Q: The target is a bacterial ribosomal subunit interface protein: MKLAFWFDRVSTEGDIKRKIAKKLAGLDKYLKHVSSDLREGWVKLSKGERWGYKVKVDLKIPGKDVVAEGRDENLLTAVDQVMNKLQQGLKKKIGKEKAKRR

The starting antibody Fv, numbered sequentially along each chain, is: VH: QVQLVQSGAEVKKPGSSVKVSCKASGYTFRPSGIHWVRQAPGQGLEWMGEIFPFDGEIDYNQRFKGRVTITADESTSTAYMELSSLRSEDTAVYYCARSLMLEGELITIWGQGTLVTVSS VL: DIVMTQTPLSLSVTPGQPASISCRSSQSVVDNNGFAFLHWYLQKPGQSPQLLIYEASNRASGVPDRFSGSGSGTDFTLKISRVEAEDVGVYYCMQTFEVPTTFGQGTKLEIK

Predicted complex (target, then binder):
């Protein structure tokens, strides 16, 4: 999955990108029927309230985008929240598509 | 090659408005943010605000509250800054700028600047 | 707002000699992870500003190694080991730690 990152007053160190990319790669199993060229994710990192982090991810895939955000004082915890919400969103999208085939 | 190209110089009267455009070319539309910075003649740099094309979130310098409006059109890769209720002290060169991570390197790009002259 | 104060405001240097510019912030611009949101720009005569140093000590792409940045907390320094004629211009420090982004007043560097 291709990722584009935006940083708002958060460090641009490359290791943060790699850690986030590794976690988001766990979504590829829900995207097996989507061409790899069409698997794109947009990631925005910003400061949360009182020195925390806000992470927003928009999965740019065919049909409606699947979007989630998470907030935590710990960056990777905020990413985990996003990961869980994106998994739930992808499962719902797959379920709706199966129901429409009836 | 990445570029930011701004609209041309303008002469304005006090009390009017100006809208400056900033078009990105060469590399797309997924920047870390688009900043607006101005510089009065013989003076230093002053940050006005920033927009993130990702979600349209905007941060304004509160010094310009109520007078500045920053927008972006992702389909044309263009950002806009509008300053209203112009005064002579708003005479300045207005810059747009952004930072990109390209091939593992941080690259910062500034537009060429747009001179706005406010005079009666 | 974080006030950025540069010293000196003007600097006249013989070619080949070192130069040093100080930047002080009214509060720390270093986050809880130790990252400094302090950057240095050069505006050459008639040009747009260009990035020299980001996050206190990292040289931007294409910036000669005679430029170096250092500092922590509220005190930061830009050093030029040997000034060349092309280094003429106005140097600005800038913080991106909090909104609004703020600049120092600038330091004009001239060749003597």
């Amino acid at each position: 999955m291709k990722l584009a990152f935006w940083f708002d007053r958060v460090s641009t160190e490359g290791d943060i990108k790699r850690k986030i990319a590794k976690k988001l790669a766990g979504l590829d199993k829900y995207l097996k029927h989507v061409s790899s060229d069409l698997r794109e994710g947009w990631v925005k990192l910003s400061k949360g309230e009182r020195w925390g982090y806000k992470v927003k991810v928009d999965l740019k895939i065919p049909g409606k985008d699947v979007v989630a955000e998470g907030r935590d004082e710990n960056l990777l915890t905020a990413v985990d929240q996003v990961m869980n919400k994106l998994q739930q969103g992808l499962k719902k999208k797959i379920g709706k598509e199966k129901a429409k085939r009836r | 090659q990445v570029q930011l190209v701004q609209s041309g110089a303008e002469v304005k009267k006090p009390g009017s408005s100006v809208k400056v455009s900033c078009k990105a070319s060469g590399y797309t539309f997924r920047p870390s943010g688009i900043h607006w910075v101005r510089q009065a003649p013989g003076q230093g740099l002053e940050w006005m605000g920033e927009i993130f094309p990702f979600d349209g979130e905007i941060d304004y310098n509160q010094r310009f509250k109520g007078r500045v409006t920053i927008t972006a059109d992702e389909s044309t890769s263009t950002a806009y800054m509008e300053l209203s209720s112009l005064r002579s002290e708003d005479t300045a060169v207005y810059y747009c700028a952004r930072s990109l991570m390209l091939e593992g390197e941080l690259i910062t790009i500034w537009g060429q600047g747009t001179l706005v002259t406010v005079s009666s | 707002d974080i006030v950025m104060t540069q010293t000196p405001l003007s600097l006249s240097v013989t070619p080949g000699q070192p130069a040093s510019i100080s930047c002080r912030s009214s509060q720390s611009v270093v986050d809880n992870n130790g990252f400094a949101f302090l950057h240095w720009y050069l505006q050459k005569p008639g040009q747009s500003p260009q990035l020299l140093i980001y996050e206190a000590s990292n040289r931007a792409s294409g910036v000669p190694d005679r430029f170096s940045g250092s500092g922590s907390g509220t005190d930061f320094t830009l050093k030029i080991s040997r000034v060349e004629a092309e280094d003429v211009g106005v140097y600005y420090c800038m913080q991106t730690f909090e909104v609004p982004t703020t600049f120092g007043q600038g330091t004009k560097l001239e060749i003597k």

A: All structures and binding effects discussed here are predicted rather than measured.

Q: What does heavy Phe54→Tyr, in CDR-H2, do?

A: It is predicted to bind more weakly, so the start remains the template, the best design so far. Phenylalanine nestles against target Trp6, Trp42, Val43, Lys44 and Lys56. Tyrosine cannot be placed reliably; its hydroxyl may suit this largely nonpolar patch poorly.

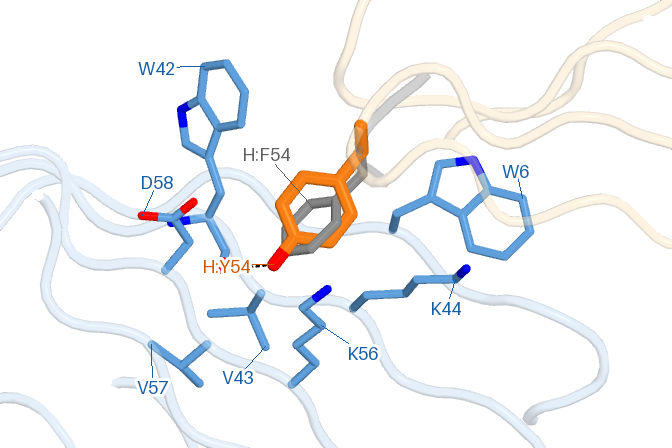
Heavy Phe54→Tyr, old side chain gray and new orange, with target residues including Trp6, Trp42 and Lys56 in blue. Throughout, dashed lines are the polar contacts of just the one model drawn; a bond that most other predictions lack is treated as absent in the text.

Q: And light Thr101→Asp, in CDR-L3?

A: It ranks worse. Threonine hydrogen-bonds to target Arg9. Aspartate could in principle pair with arginine, but its position is too uncertain to support that.

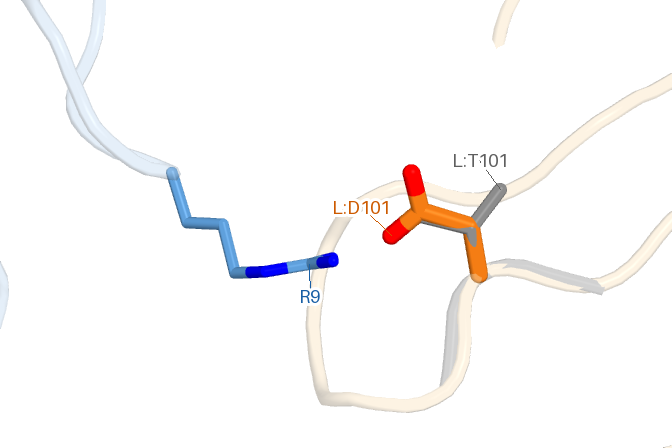
Light Thr101→Asp, overlaid on the template's pose, beside target Arg9.

Q: What about heavy Phe52→Asn, in CDR-H2?

A: The calculation disfavors it. The ring lies against target Asp8 and Lys44, while asparagine's contacts are unresolved, leaving the cause unclear.

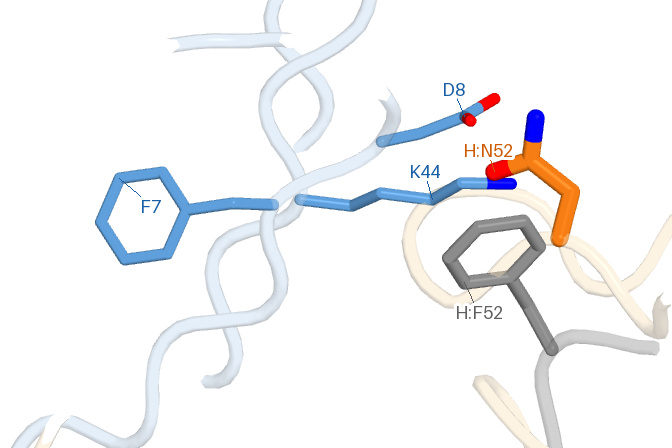
Heavy Phe52→Asn, overlaid on the template's pose, near target Asp8 and Lys44.

Q: How does heavy Arg30→Tyr/Phe52→Ala fare?

A: About the same, so the template stays. Arg30, in CDR-H1, has a salt bridge to target Glu40, a backbone hydrogen bond to Trp6 and contact with Trp42. Neither replacement is placed with confidence, so why losing heavy Phe52 is tolerated here goes unexplained.

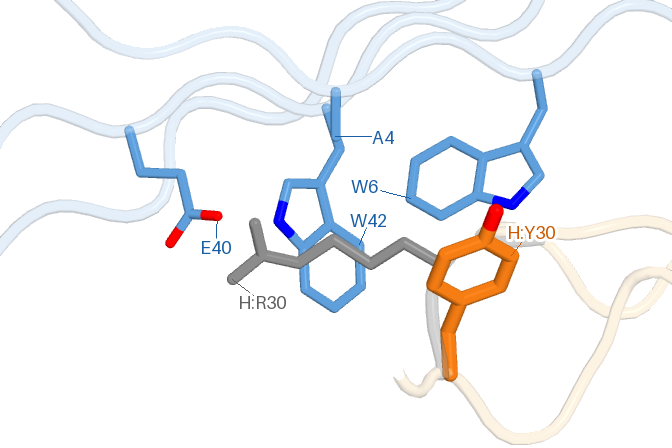
Heavy Arg30→Tyr, overlaid on the template's pose, near target Trp6, Glu40 and Trp42.

Q: And heavy Asp55→Ser, in CDR-H2?

A: It is a poorer predicted binder. Aspartate forms salt bridges with target Lys44 and Lys56. Serine's placement is uncertain, but the missing charge is a likely cause.

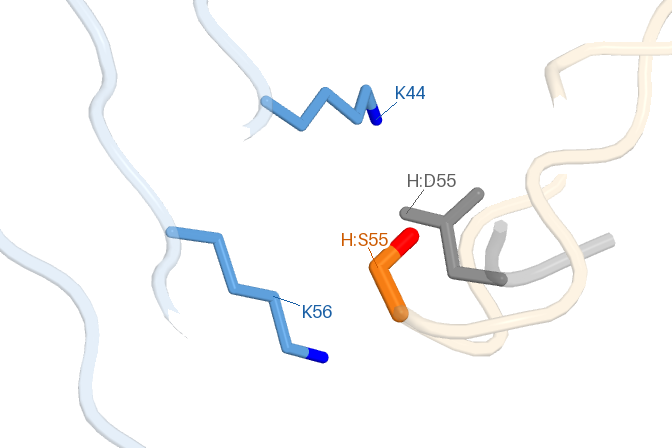
Heavy Asp55→Ser with target Lys44 and Lys56.

Q: What happens with heavy Pro31→Arg, in CDR-H1?

A: It ranks better and becomes the template. Proline rests on target Trp6 and makes a backbone hydrogen bond to it; arginine only grazes Ala4 and Trp6. The benefit may come from a shift in pose: despite some lost packing elsewhere, heavy Glu50 gains a salt bridge to target Arg9, and heavy Phe52 reaches Trp6.

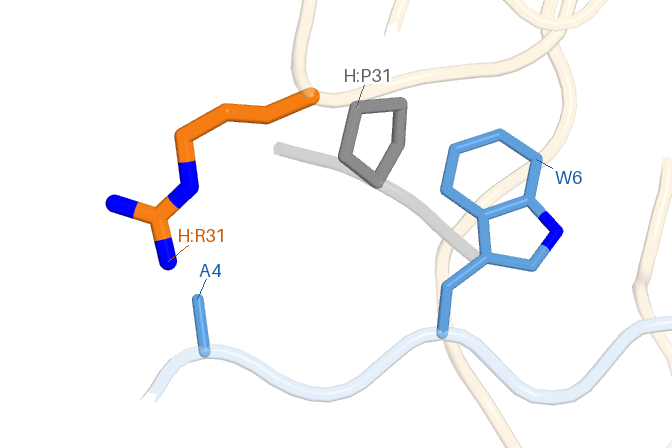
Heavy Pro31→Arg with target Ala4 and Trp6.

Q: And heavy Glu103→Arg, in CDR-H3?

A: This variant is predicted to bind more tightly and is carried forward. Glutamate has no lasting contact, and arginine just brushes target Phe7. Its neighbors may explain the gain: heavy Met101 now bonds backbone to backbone with Phe7, and heavy Leu102 settles against that residue.

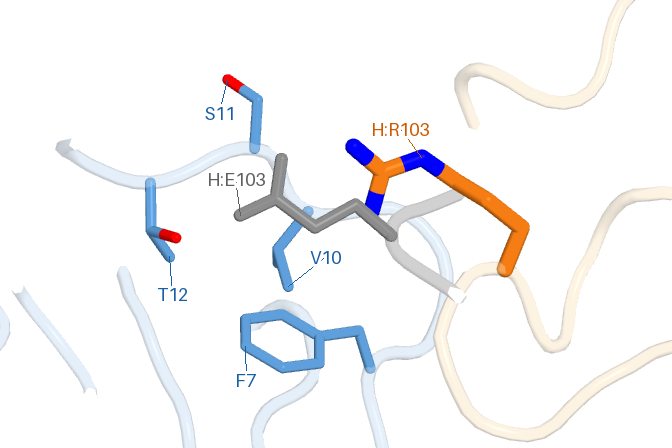
Heavy Glu103→Arg near target Phe7 and Val10.

Q: What does light Val99→Trp, in CDR-L3, do?

A: It is far inferior by the score. Either side chain contacts target Arg9, but light Asn33 loses its hydrogen bonds to target Ser11, and light Glu98 its backbone bond to Arg9. The bulky ring probably displaces these loops.

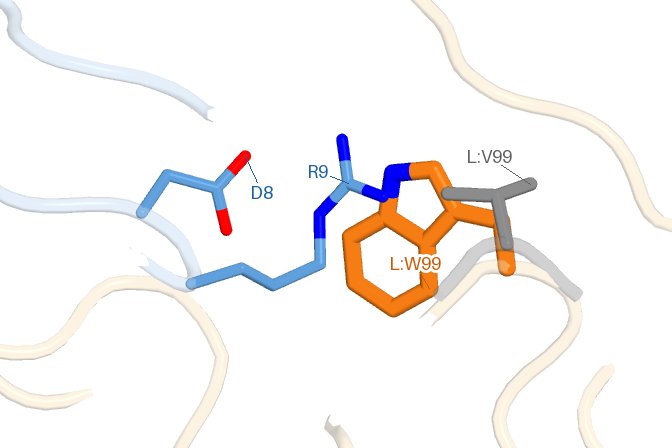
Light Val99→Trp with target Asp8 and Arg9.

Q: How about heavy Leu102→Asp, in CDR-H3?

A: It ranks about level and is not kept. Packing against target Phe7 gives way to a salt bridge with Lys17, apparently an even trade.

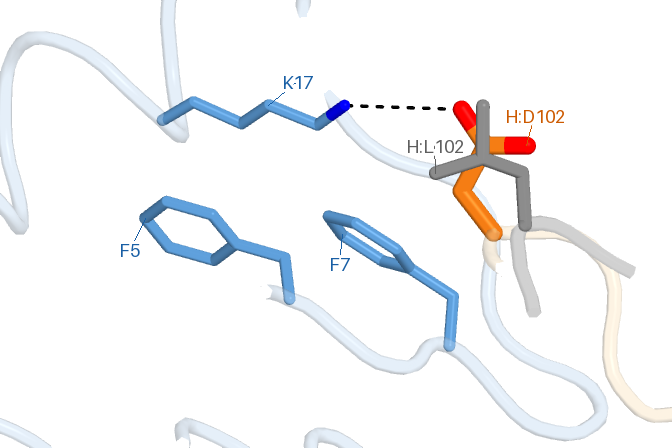
Heavy Leu102→Asp near target Phe7 and Lys17.

Q: And heavy Gly33→Asn, in CDR-H1?

A: Predicted binding is essentially unchanged, and the template stands. Glycine skims target Trp6; asparagine skims Trp6 and Asp8. Changes elsewhere may cancel: heavy Leu102 gains a backbone bond to target Phe7, for example, while heavy Phe54 leaves Trp6.

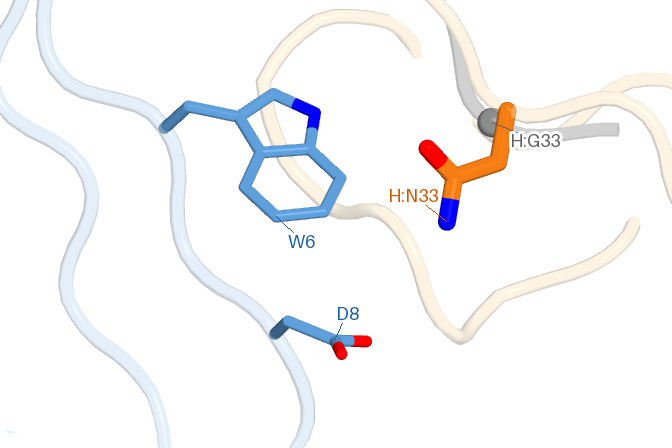
Heavy Gly33→Asn with target Trp6 and Asp8.

Q: What comes of heavy Glu105→His, in CDR-H3?

A: It is strongly disfavored by the calculation. Although near the like charge of target Asp8, glutamate lies against Arg9 and hydrogen-bonds to its backbone. Histidine has no dependable placement and may be unable to reproduce that fit.

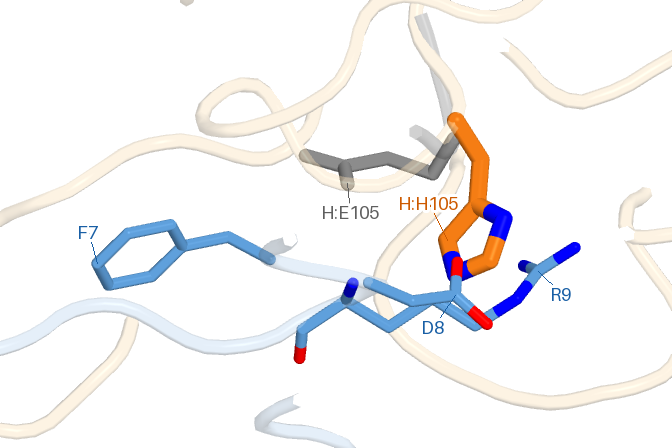
Heavy Glu105→His, overlaid on the template's pose, near target Asp8 and Arg9.

Q: How does the step with heavy Arg31→Pro/Leu102→Pro turn out?

A: It is superior by the score and becomes the template. Where Arg31 grazes target Trp6, the restored proline presses against Trp6 and Trp42. Pro102 exchanges leucine's packing on target Phe7 for packing on Trp6 and a backbone-to-backbone bond with Phe7, which heavy Met101 gives up. Proline may steady CDR-H3 along the target strand, but neither edit can be credited alone.

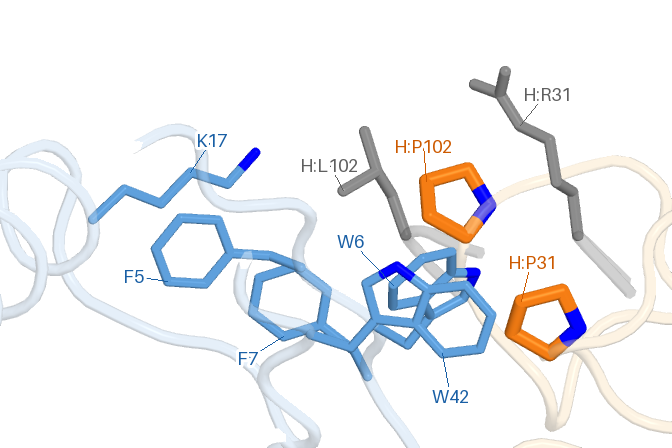
Heavy Arg31→Pro/Leu102→Pro with target Trp6, Phe7 and Trp42.

Q: And heavy Glu50→Tyr/light Thr101→Trp?

A: The pair ranks far worse. Both original residues hold target Arg9, Glu50 through a salt bridge from CDR-H2 and Thr101 through a hydrogen bond. Neither ring is reliably located; lost polar contacts or crowding could be responsible.

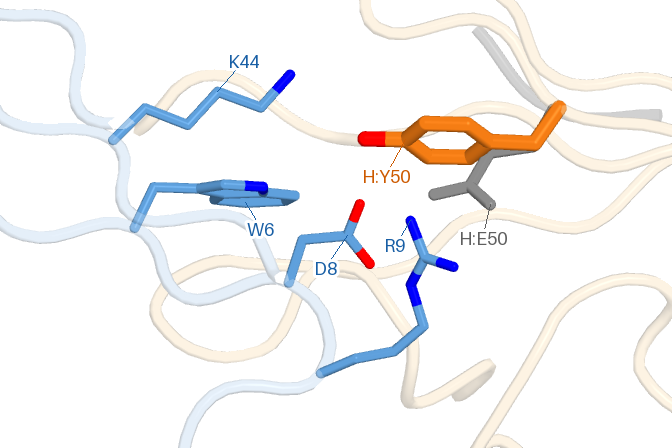
Heavy Glu50→Tyr near target Asp8 and Arg9.

Q: What about heavy Phe54→Trp/Arg103→Ile?

A: It is predicted to bind much more weakly. Phe54 occupies the patch around target Trp42, while Arg103 in this template leans on target Phe7 and hydrogen-bonds to the Val10 backbone. The new contacts are uncertain. Tryptophan may be too large, and isoleucine's side chain cannot hydrogen-bond, but their effects are not separated.

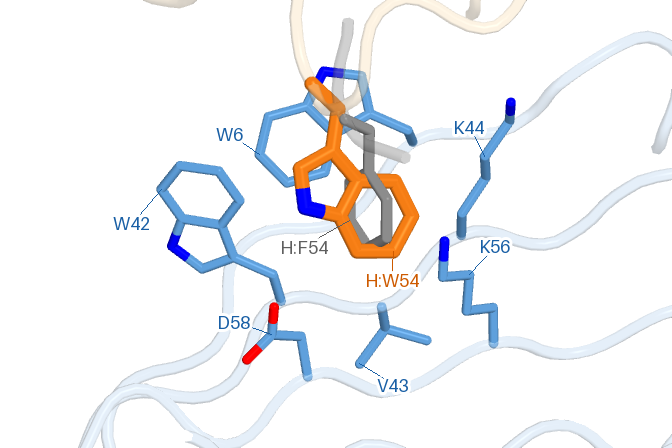
Heavy Phe54→Trp near target Trp6, Trp42 and Lys56.

Q: And heavy Phe52→Ala/Glu105→Asn?

A: That is a much poorer predicted binder. Alanine loses the ring's contact with target Trp6 and Asp8 and scarcely reaches Lys44. Asn105 keeps glutamate's contacts with target Arg9 and adds a hydrogen bond to Asp8, yet heavy Arg103 lets go of Phe7 and Val10. These losses plausibly matter, though either edit could be to blame.

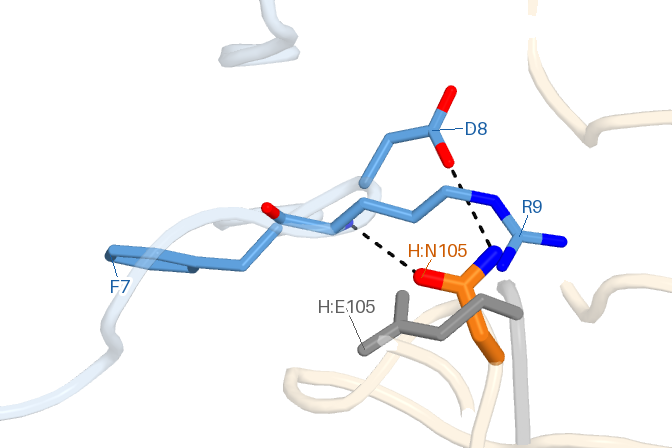
Heavy Glu105→Asn with target Phe7, Asp8 and Arg9.

Q: How does heavy Phe54→Asp/Glu57→Trp, within CDR-H2, compare?

A: It ranks far worse. Aspartate retains only faint contact with target Lys44 and Lys56 in place of phenylalanine's broad packing. Trp57 lies against target Trp51 and Lys54, forfeiting glutamate's salt bridges to Lys44 and Lys54. The pose shifts, and heavy Asp55 loses its bridge to Lys56. The new packing seems insufficient compensation.

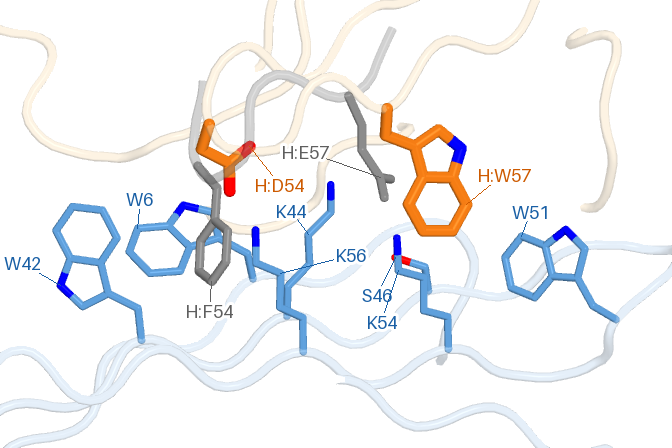
Heavy Phe54→Asp/Glu57→Trp near target Lys44, Trp51, Lys54 and Lys56.

Q: And heavy Arg103→His?

A: The calculation disfavors it heavily. Histidine still rests against target Phe7 but lacks arginine's hydrogen bond to the Val10 backbone, suggesting that arginine's reach, and perhaps its charge, matters here.

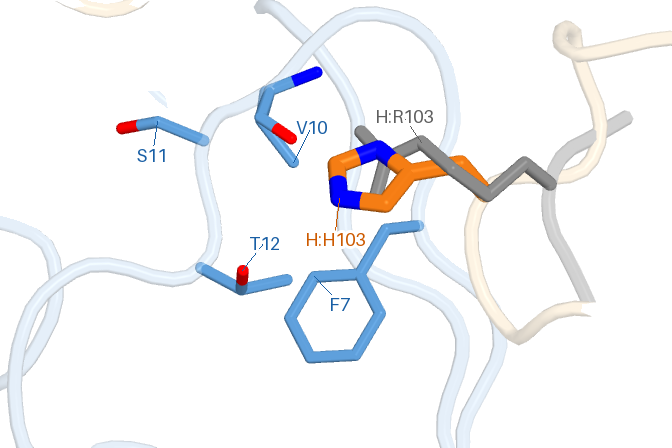
Heavy Arg103→His near target Phe7 and Val10.

Q: Which design is best overall?

A: The template carrying heavy Leu102→Pro/Glu103→Arg, with heavy Pro31 restored. It ranks far better than the start, and its interface is predicted with confidence.

Its sequence is: VH: QVQLVQSGAEVKKPGSSVKVSCKASGYTFRPSGIHWVRQAPGQGLEWMGEIFPFDGEIDYNQRFKGRVTITADESTSTAYMELSSLRSEDTAVYYCARSLMPRGELITIWGQGTLVTVSS VL: DIVMTQTPLSLSVTPGQPASISCRSSQSVVDNNGFAFLHWYLQKPGQSPQLLIYEASNRASGVPDRFSGSGSGTDFTLKISRVEAEDVGVYYCMQTFEVPTTFGQGTKLEIK

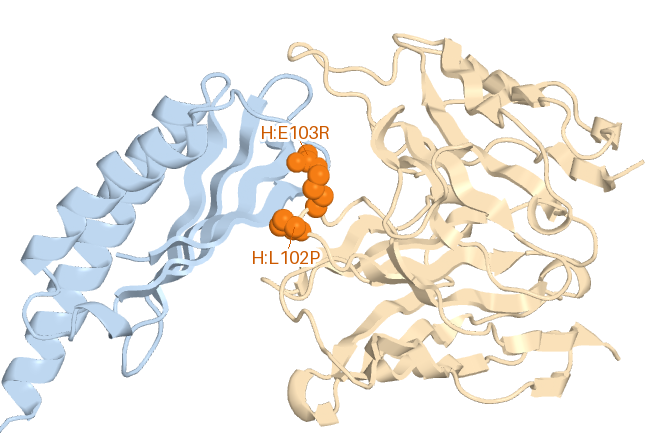
The final complex, target pale blue and binder pale orange, with heavy Leu102→Pro/Glu103→Arg as orange spheres.

Q: So what does this target want from a binder?

A: The predictions favor a CDR-H3 that follows the target strand at Trp6 and Phe7. Heavy Pro102 and Gly104 supply backbone bonds, Arg103 reaches the target's Val10 backbone, and Glu105 meets Arg9. Heavy position 102 accepts varied side chains, whereas histidine at 103 or 105 is strongly disfavored.

Around target Trp6 and Trp42, they favor nonpolar packing from heavy Pro31, Phe52 and Phe54, though the evidence at 31 and 52 is mixed. Alongside, acidic heavy Asp55 and Glu57 complement target Lys44, Lys54 and Lys56. At target Arg9, they favor acidic heavy Glu50 with small light Val99 and Thr101.

They argue against putting bulky rings at those positions beside Arg9, removing the charge of heavy Asp55, or replacing heavy Phe54, even with tyrosine.